Student: The target's lone tryptophan sits on a helix, right beside a lysine. What does a nanobody need to suit that surface?

The target is a DUF960 domain-containing protein from Bacillota: MFNGKRYITRGIKENIRVDMQIYMWKLIDKLKRKENFQLDYLQVFKLEPKKIDGLTFQKIIHKQEVEPYSDTKIVSVSDIVSKKIFVISSTDEEGQEYSTMMLSNEY

The starting nanobody is: QLQLVESGGGLVQAGGSMRLSCAASGSISSYTMGWHRQAPGKQRELVAAITPEGPLYDDSVKGRFTISRDNTKNTVYLQMNSLKVEDTAVYYCARYDDSRVYGIYWGQGTQVTVSS

In silico complex, binder last:
């Protein structure tokens, strides 16, 4: 899973900065390397603002729903977004793996 | 200080092909590298990136563009096939800082112009 070419939708292109996109892909890659762990075909990211001492940070929650997993990152960024994102591993008609990052409302 | 130098741009007819190169002044082997483009009056947008785990493409270039790297030469390439007039832009090479979400190092850009 998550071994083929990687694509982003128009919603991602227009709403999510590329460095955030790359970071979310890296979080999936970290999970792929985790020993004795079952990887879901659906990876969920919830991007939320987080206030700490009057400053606003980007909170990134990475989850799987079937095999339980949740990890939270808080990062310092200039543009805070609030979006729910799906990354889905798929197989084309020829059996080639590919993955797509999309907004949850594009699913 | 990292320097990224793009080359290979120029004028090409629609339907044609072009290969861009990006030479880095330091090692790229452990970094994500990418190509962005900016058309006149538009925002800079991702075209393709290559991580140690593989390539990432914008949907608009799927099947037409291929990103690759040669770590021994510290160079990243963008092979652009089936070029369209809407591919006309300044193309920028980027290296992403893996320790920070917003650490991007940019080249100076190379112009690609696709004529009909």
């Amino acid at each position: 899973m998550f071994n083929g070419k990687r694509y982003i939708t128009r919603g991602i292109k227009e709403n999510i900065r590329v460095d955030m996109q790359i970071y979310m892909w890296k979080l999936i890659d970290k999970l792929k390397r985790k020993e004795n762990f079952q990887l879901d075909y659906l990876q969920v990211f919830k991007l939320e603002p987080k206030k700490i001492d009057g400053l606003t940070f980007q909170k990134i929650i990475h989850k799987q729903e079937v095999e339980p997993y949740s990890d939270t990152k808080i990062v310092s960024v200039s543009d805070i977004v609030s979006k729910k994102i799906f990354v889905i591993s798929s197989t084309d008609e020829e059996g080639q793996e590919y993955s797509t990052m999309m907004l949850s409302n594009e699913y | 200080q990292l320097q990224l130098v793009e080359s290979g741009g120029g004028l090409v007819q629609a339907g044609g092909s072009m290969r861009l190169s990006c030479a880095a002044s330091g090692s790229i082997s452990s970094y994500t590298m990418g190509w962005h483009r900016q058309a006149p009056g538009k925002q800079r947008e991702l075209v393709a990136a290559i991580t140690p785990e593989g390539p990432l493409y914008d949907d608009s270039v799927k099947g037409r563009f291929t990103i690759s790297r040669d770590n021994t030469k510290n160079t990243v390439y963008l092979q652009m096939n089936s070029l369209k007039v809407e591919d006309t832009a300044v193309y920028y090479c980027a290296r992403y800082d893996d320790s920070r979400v917003y650490g991007i190092y940019w080249g100076q850009g190379t112009q690609v112009t696709v004529s009909s």

Tutor: We can judge only from computation, since every structure and every change in binding here is predicted rather than measured. Each trial alters the reference, meaning the best binder so far, and is compared with it. Numbering runs sequentially along each chain and follows no antibody scheme.

Student: The first trial is p.Tyr57Asp/p.Tyr102Leu/p.Ile104Arg, in the binder's CDR2 and CDR3 loops. What happens?

Tutor: The starting design has no reliable placement on the target, so the old residues have no known partners. The predicted effect is negative. The variant's placement is also uncertain, leaving no contacts to explain why.

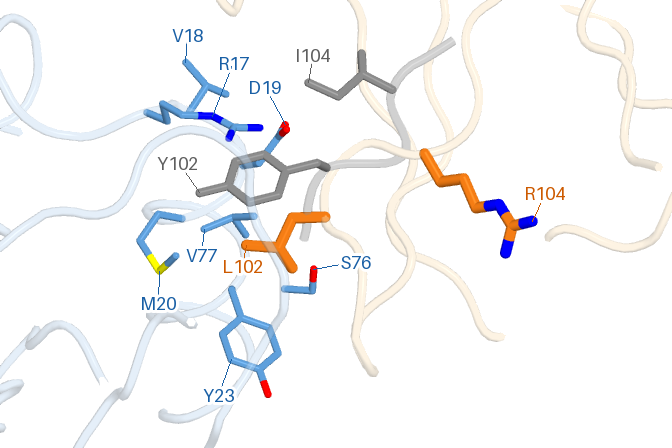
Binder substitutions p.Tyr102Leu/p.Ile104Arg near target Arg17, Asp19 and Tyr23, with old side chains gray, new ones orange and target residues blue. In every panel, a dashed line is a polar contact in that particular model; only those that persist from model to model count as bonds in the text.

Student: What about p.Tyr96His/p.Tyr102Phe/p.Ile104Thr, all in CDR3?

Tutor: Again there are no trustworthy contacts to start from. This set is expected to hurt. The binder still finds no definite position, so the cause stays open.

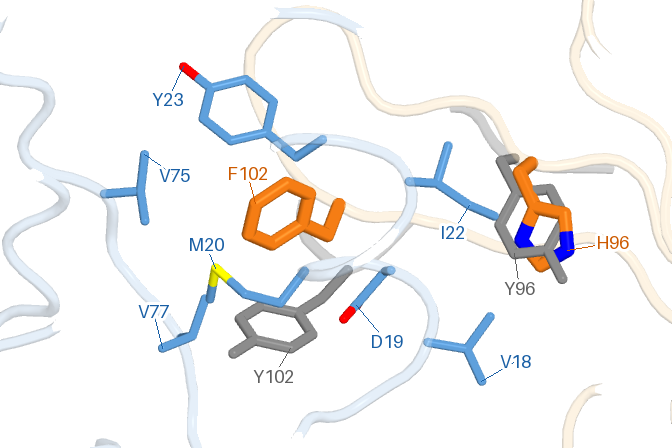
Binder substitutions p.Tyr96His/p.Tyr102Phe near target Val18, Asp19, Ile22 and Tyr23.

Student: And p.Pro52Asp/p.Val101Leu/p.Tyr102Glu, spanning CDR2 and CDR3?

Tutor: None of the old residues has an assignable partner. The result is a large predicted gain, and this design becomes the reference. Binder Asp52 forms salt bridges with target Lys26 and Arg33, though it lies near the like-charged Asp29. Binder Leu101 nestles against target Asp19, Met20, Tyr23 and Val77.

Binder Glu102 pairs with target Arg17, rests against Val77 and Ser78, and hydrogen-bonds to Ser78's side chain and backbone, while its own backbone bonds to target Asp19. Matching charges and a better-filled greasy patch plausibly contribute, but no single substitution can take the credit.

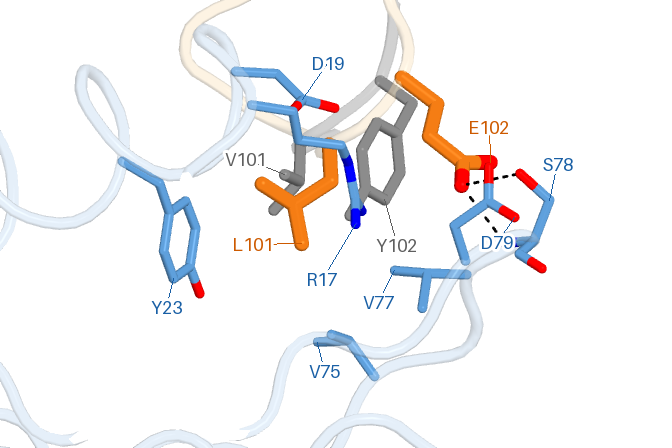
Binder substitutions p.Val101Leu/p.Tyr102Glu near target Arg17, Tyr23, Val77 and Ser78.

Student: How does p.Glu53His/p.Tyr57Trp/p.Ile104Lys compare with that reference?

Tutor: In CDR2, Glu53 bridges to target Lys32 and Arg33 while lying against Asp29. Binder Tyr57 touches target Lys5 and Tyr7 and pairs its backbone with Arg6 and Ile8, and binder Ile104 leans on target Asp19. A large predicted loss follows, with no dependable binding position left. Removing the acid while enlarging a backbone-paired residue may be too disruptive.

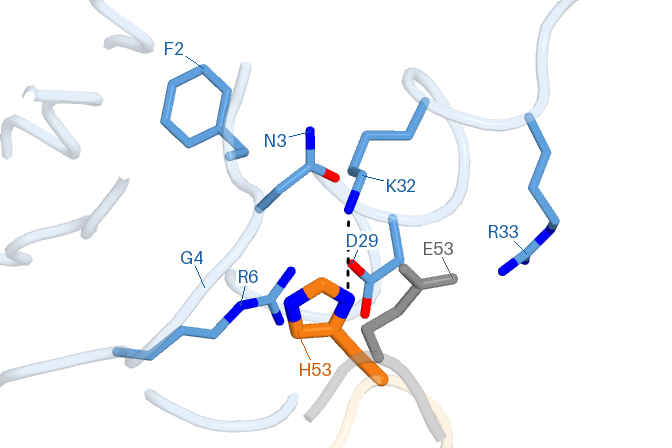
Binder substitution p.Glu53His near target Arg6, Asp29, Lys32 and Arg33.

Student: What does p.Glu53Asp do alone?

Tutor: The binder's glutamate reaches target Lys32 and Arg33 beside Asp29, and shortening it is predicted to be harmful. The aspartate keeps both salt bridges and adds one to target Arg6, while binder Asp52 is no longer close to target Asp29. Those changes look favorable, so the contacts don't explain the result.

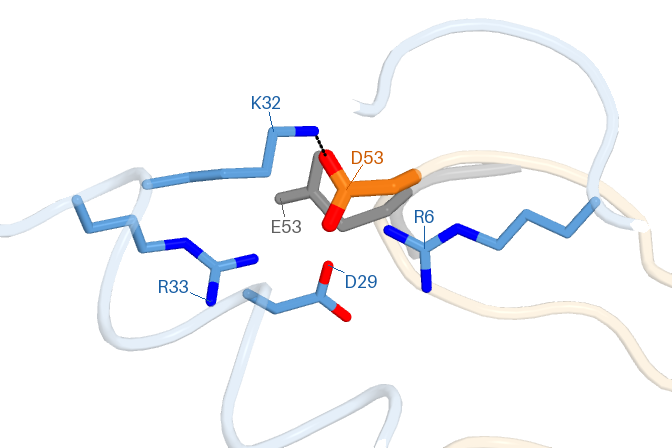
Binder substitution p.Glu53Asp amid target Arg6, Asp29, Lys32 and Arg33.

Student: Suppose it comes as part of p.Asp52Asn/p.Glu53Asp/p.Leu101Ile?

Tutor: The two binder acids engage target Lys26, Lys32 and Arg33, and the leucine lies against target Met20, Tyr23 and Val77. The predicted effect is strongly negative, and the complex becomes uncertain. Lost charge, shorter reach and isoleucine's branching near the backbone could each play a part.

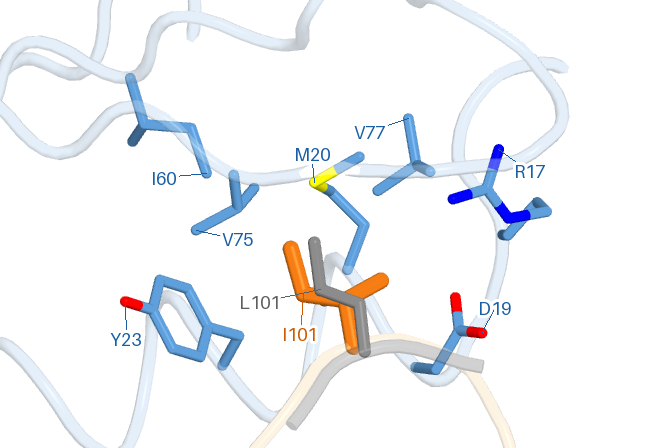
Binder substitution p.Leu101Ile near target Met20, Tyr23, Val75 and Val77.

Student: Next is p.Glu53Val/p.Tyr96Met/p.Glu102Ile. What do those positions touch?

Tutor: Binder Tyr96 sits on target Val18 and Ile22, while the glutamates pair with target Lys32, Arg33 and Arg17. This trial is expected to hurt badly, and no convincing arrangement remains. Valine and isoleucine cannot make salt bridges or side-chain hydrogen bonds, a likely cost, though losing the aromatic ring may matter too.

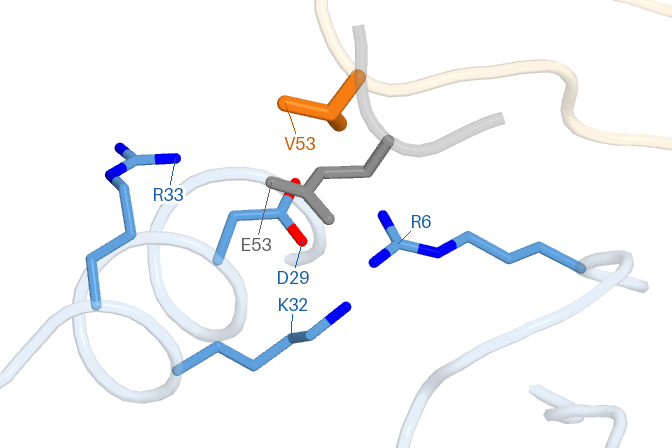
Binder substitution p.Glu53Val near target Asp29, Lys32 and Arg33.

Student: How does p.Thr51Gln/p.Asp58Trp/p.Ile104Asn fare?

Tutor: In CDR2, Thr51 grazes target Lys26, and Asp58 touches target Ile8 and bridges to Lys13. Binder Ile104 rests on target Asp19. The predicted loss is large. The tryptophan keeps the packing without the salt bridge, and the glutamine and asparagine make only glancing contacts. Binder Leu101 gains target Val75, but framework Leu46 leaves target Ile8 and binder Asp52 loses target Arg33. Added bulk in CDR2 may shift the fit.

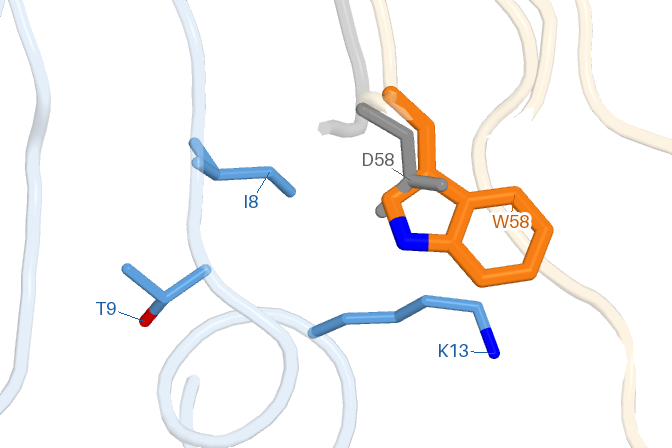
Binder substitution p.Asp58Trp beside target Ile8, Thr9 and Lys13.

Student: And p.Thr51Ser/p.Leu56Phe/p.Tyr57Trp, all within CDR2?

Tutor: Binder Thr51 skims target Lys26, binder Leu56 lies against target Arg6, Tyr7 and Trp25, that lone tryptophan, and binder Tyr57 bonds to the target's backbone. The combination is predicted to be harmful. The phenylalanine meets target Ile22 instead, and neither the serine nor the new tryptophan holds a steady contact. Binder Leu46 and Asp52 lose target Ile8 and Lys26, respectively. Larger rings may pry the paired backbones apart.

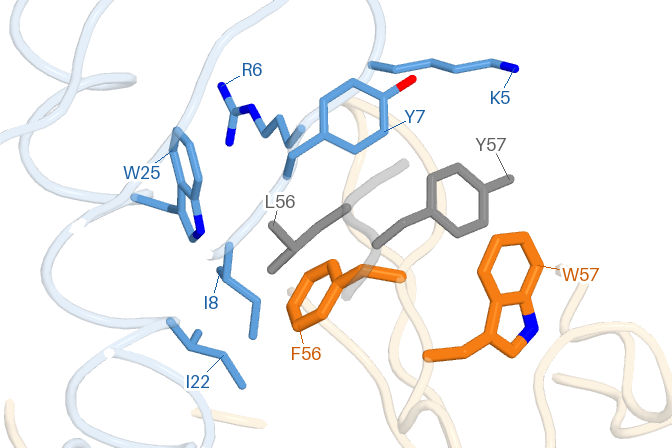
Binder substitutions p.Leu56Phe/p.Tyr57Trp near target Arg6, Tyr7, Ile22 and Trp25.

Student: What about p.Ser30Asp in CDR1?

Tutor: The serine has no lasting contact with the target. Replacing it is predicted to be harmless but no improvement, so the reference stays. The aspartate finds no partner either, which probably explains the indifference.

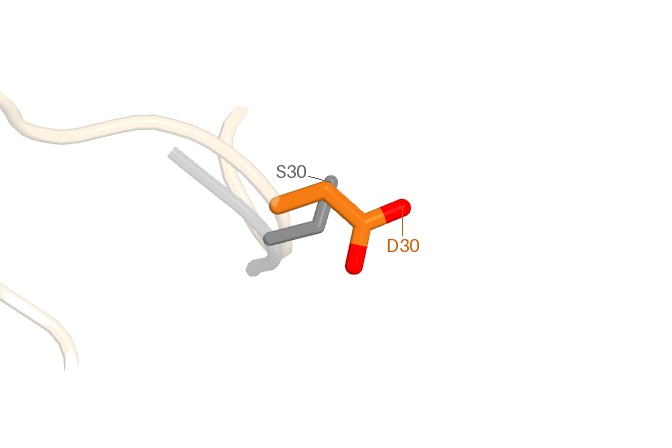
Binder substitution p.Ser30Asp, with no target residue near enough to draw.

Student: What happens with p.Glu53Gln?

Tutor: The glutamate is attracted to target Lys32 and Arg33 but sits by the negative Asp29. Predicted binding is about unchanged, and the substitution is not carried forward. Glutamine still touches target Asp29 and hydrogen-bonds to Lys32. Lost attraction may balance relieved repulsion. Given the aspartate result, length and polarity seem to matter more here than charge.

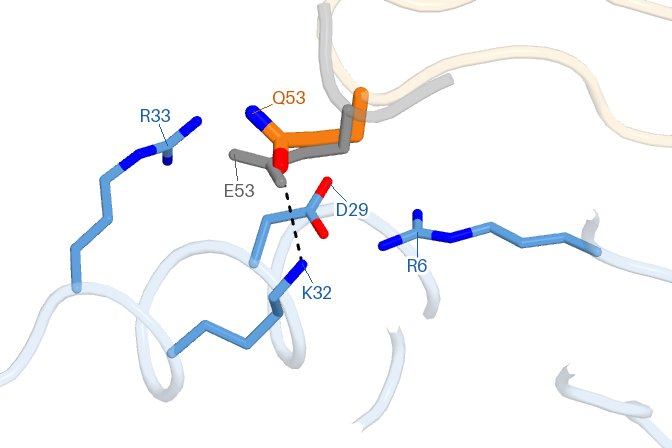
Binder substitution p.Glu53Gln near target Asp29, Lys32 and Arg33.

Student: And p.Ile104His by itself?

Tutor: The isoleucine lies against target Asp19. Here the predicted effect is negative. Histidine only brushes that aspartate, although binder Leu101 picks up target Val75. A flat, polar ring probably fills this spot less well than a branched aliphatic chain.

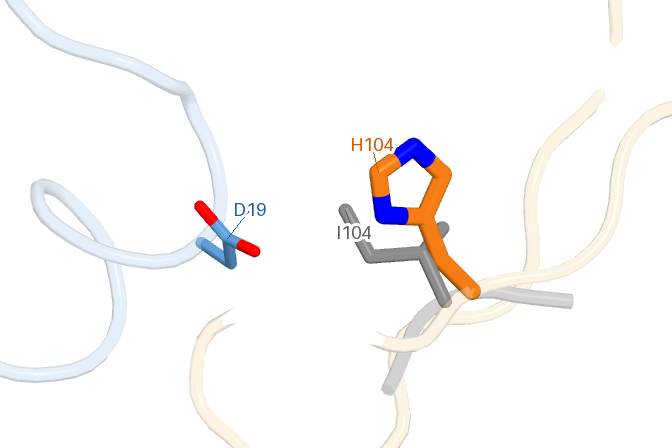
Binder substitution p.Ile104His beside target Asp19.

Student: Where does p.Glu53Asp/p.Pro55Glu/p.Glu102Arg lead?

Tutor: Binder Glu53 pairs with target Lys32 and Arg33, CDR2's Pro55 shares a backbone hydrogen bond with target Arg6, and binder Glu102 holds target Arg17 and Ser78. It leads to a predicted loss. The backbone bond survives, but the new aspartate bridges only to target Arg33, and the new arginine merely grazes target Asp19. Binder Leu46 and Asp52 also lose target Ile8 and Lys26, respectively. Reversing the charge that faces target Arg17 is a plausible contributor.

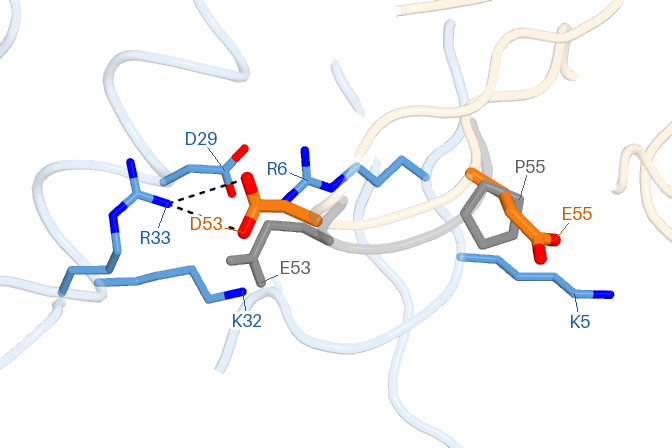
Binder substitutions p.Glu53Asp/p.Pro55Glu near target Lys5, Arg6, Lys32 and Arg33.

Student: What does p.Asp98Gly do in CDR3?

Tutor: The aspartate lies against target Lys26 and forms a salt bridge with it. Removing its side chain is expected to hurt. Glycine scarcely reaches target Ile22, Tyr23 and Lys26, and binder Asp52 loses its own bridge to that lysine. The cost probably comes from leaving the lysine without these partners, and perhaps from a floppier loop.

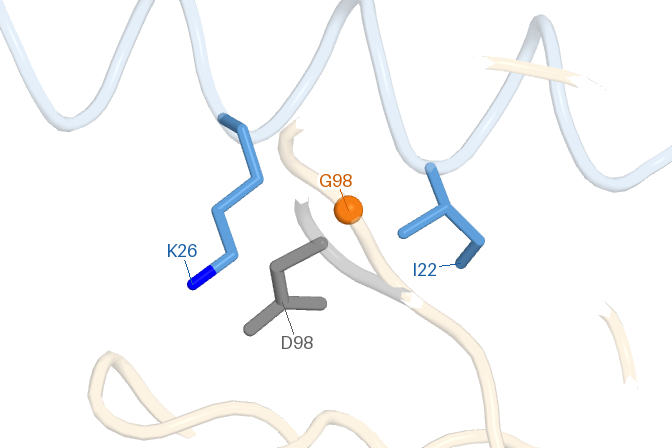
Binder substitution p.Asp98Gly beside target Ile22 and Lys26.

Student: How about p.Thr51Ser on its own?

Tutor: The threonine makes only faint contact with target Lys26. Dropping its methyl group is predicted to be very helpful, and this design becomes the reference. Serine's contact is just as faint. Binder Asp52 no longer sits near target Asp29, but also gives up its bridges to Lys26 and Arg33.

The contacts don't account for so large a predicted gain, though the loop may settle more comfortably. The same substitution appears earlier alongside two larger aromatics, which shows how a combination can hide a useful change.

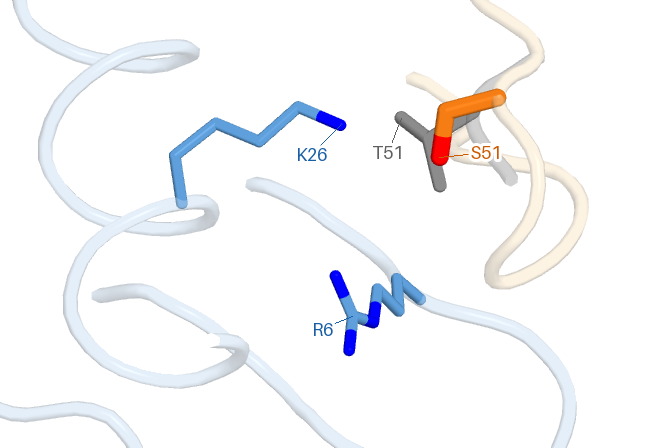
Binder substitution p.Thr51Ser near target Arg6 and Lys26.

Student: From that reference, what does p.Leu56Met/p.Leu101Ser/p.Glu102Ala do?

Tutor: Binder Leu56 touches target Arg6, Tyr7 and Trp25, binder Leu101 covers the patch around target Met20, and binder Glu102 engages target Arg17 and Ser78. The set is expected to hurt greatly, and the binder's position is no longer well defined. Two small side chains in CDR3 probably surrender both packing and polar bonds, though methionine's share can't be separated.

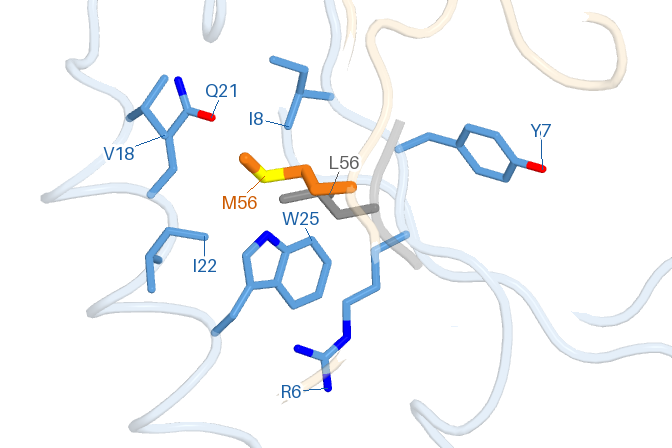
Binder substitution p.Leu56Met near target Arg6, Tyr7, Ile22 and Trp25.

Student: Which design is best overall?

Tutor: The one carrying p.Thr51Ser/p.Pro52Asp/p.Val101Leu/p.Tyr102Glu, which has a confidently modelled interface and a large predicted gain over the start.

Its sequence is: QLQLVESGGGLVQAGGSMRLSCAASGSISSYTMGWHRQAPGKQRELVAAISDEGPLYDDSVKGRFTISRDNTKNTVYLQMNSLKVEDTAVYYCARYDDSRLEGIYWGQGTQVTVSS

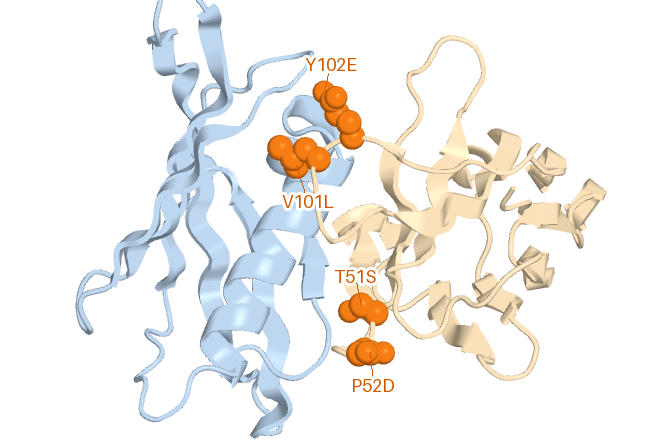
The whole final complex, with the target pale blue, the binder pale orange and side chains that differ from the start as orange spheres.

Student: So what does this target want from a binder?

Tutor: In CDR3, the predictions favor leucine at 101 against target Met20, Tyr23 and Val77, and glutamate at 102 for target Arg17 and Ser78, although neither is tested alone. Single substitutions support an acid at 98 for target Lys26 and isoleucine at 104 against target Asp19. Binder Tyr96 covers target Val18 and Ile22.

In CDR2, they favor a small serine at 51 and a long polar side chain, glutamate or glutamine, at 53. The salt bridges of binder Asp52 appear dispensable. The binder's stretch from 55 to 59 pairs its backbone with the target strand at Arg6 and Ile8, placing binder Leu56 against target Trp25, while binder Asp58 and framework Glu45 meet target Lys13.

The predictions disfavor shortening binder Glu53 to aspartate, along with combinations that put larger aromatics at 56 to 58, replace Leu101 or take the acid away from 102.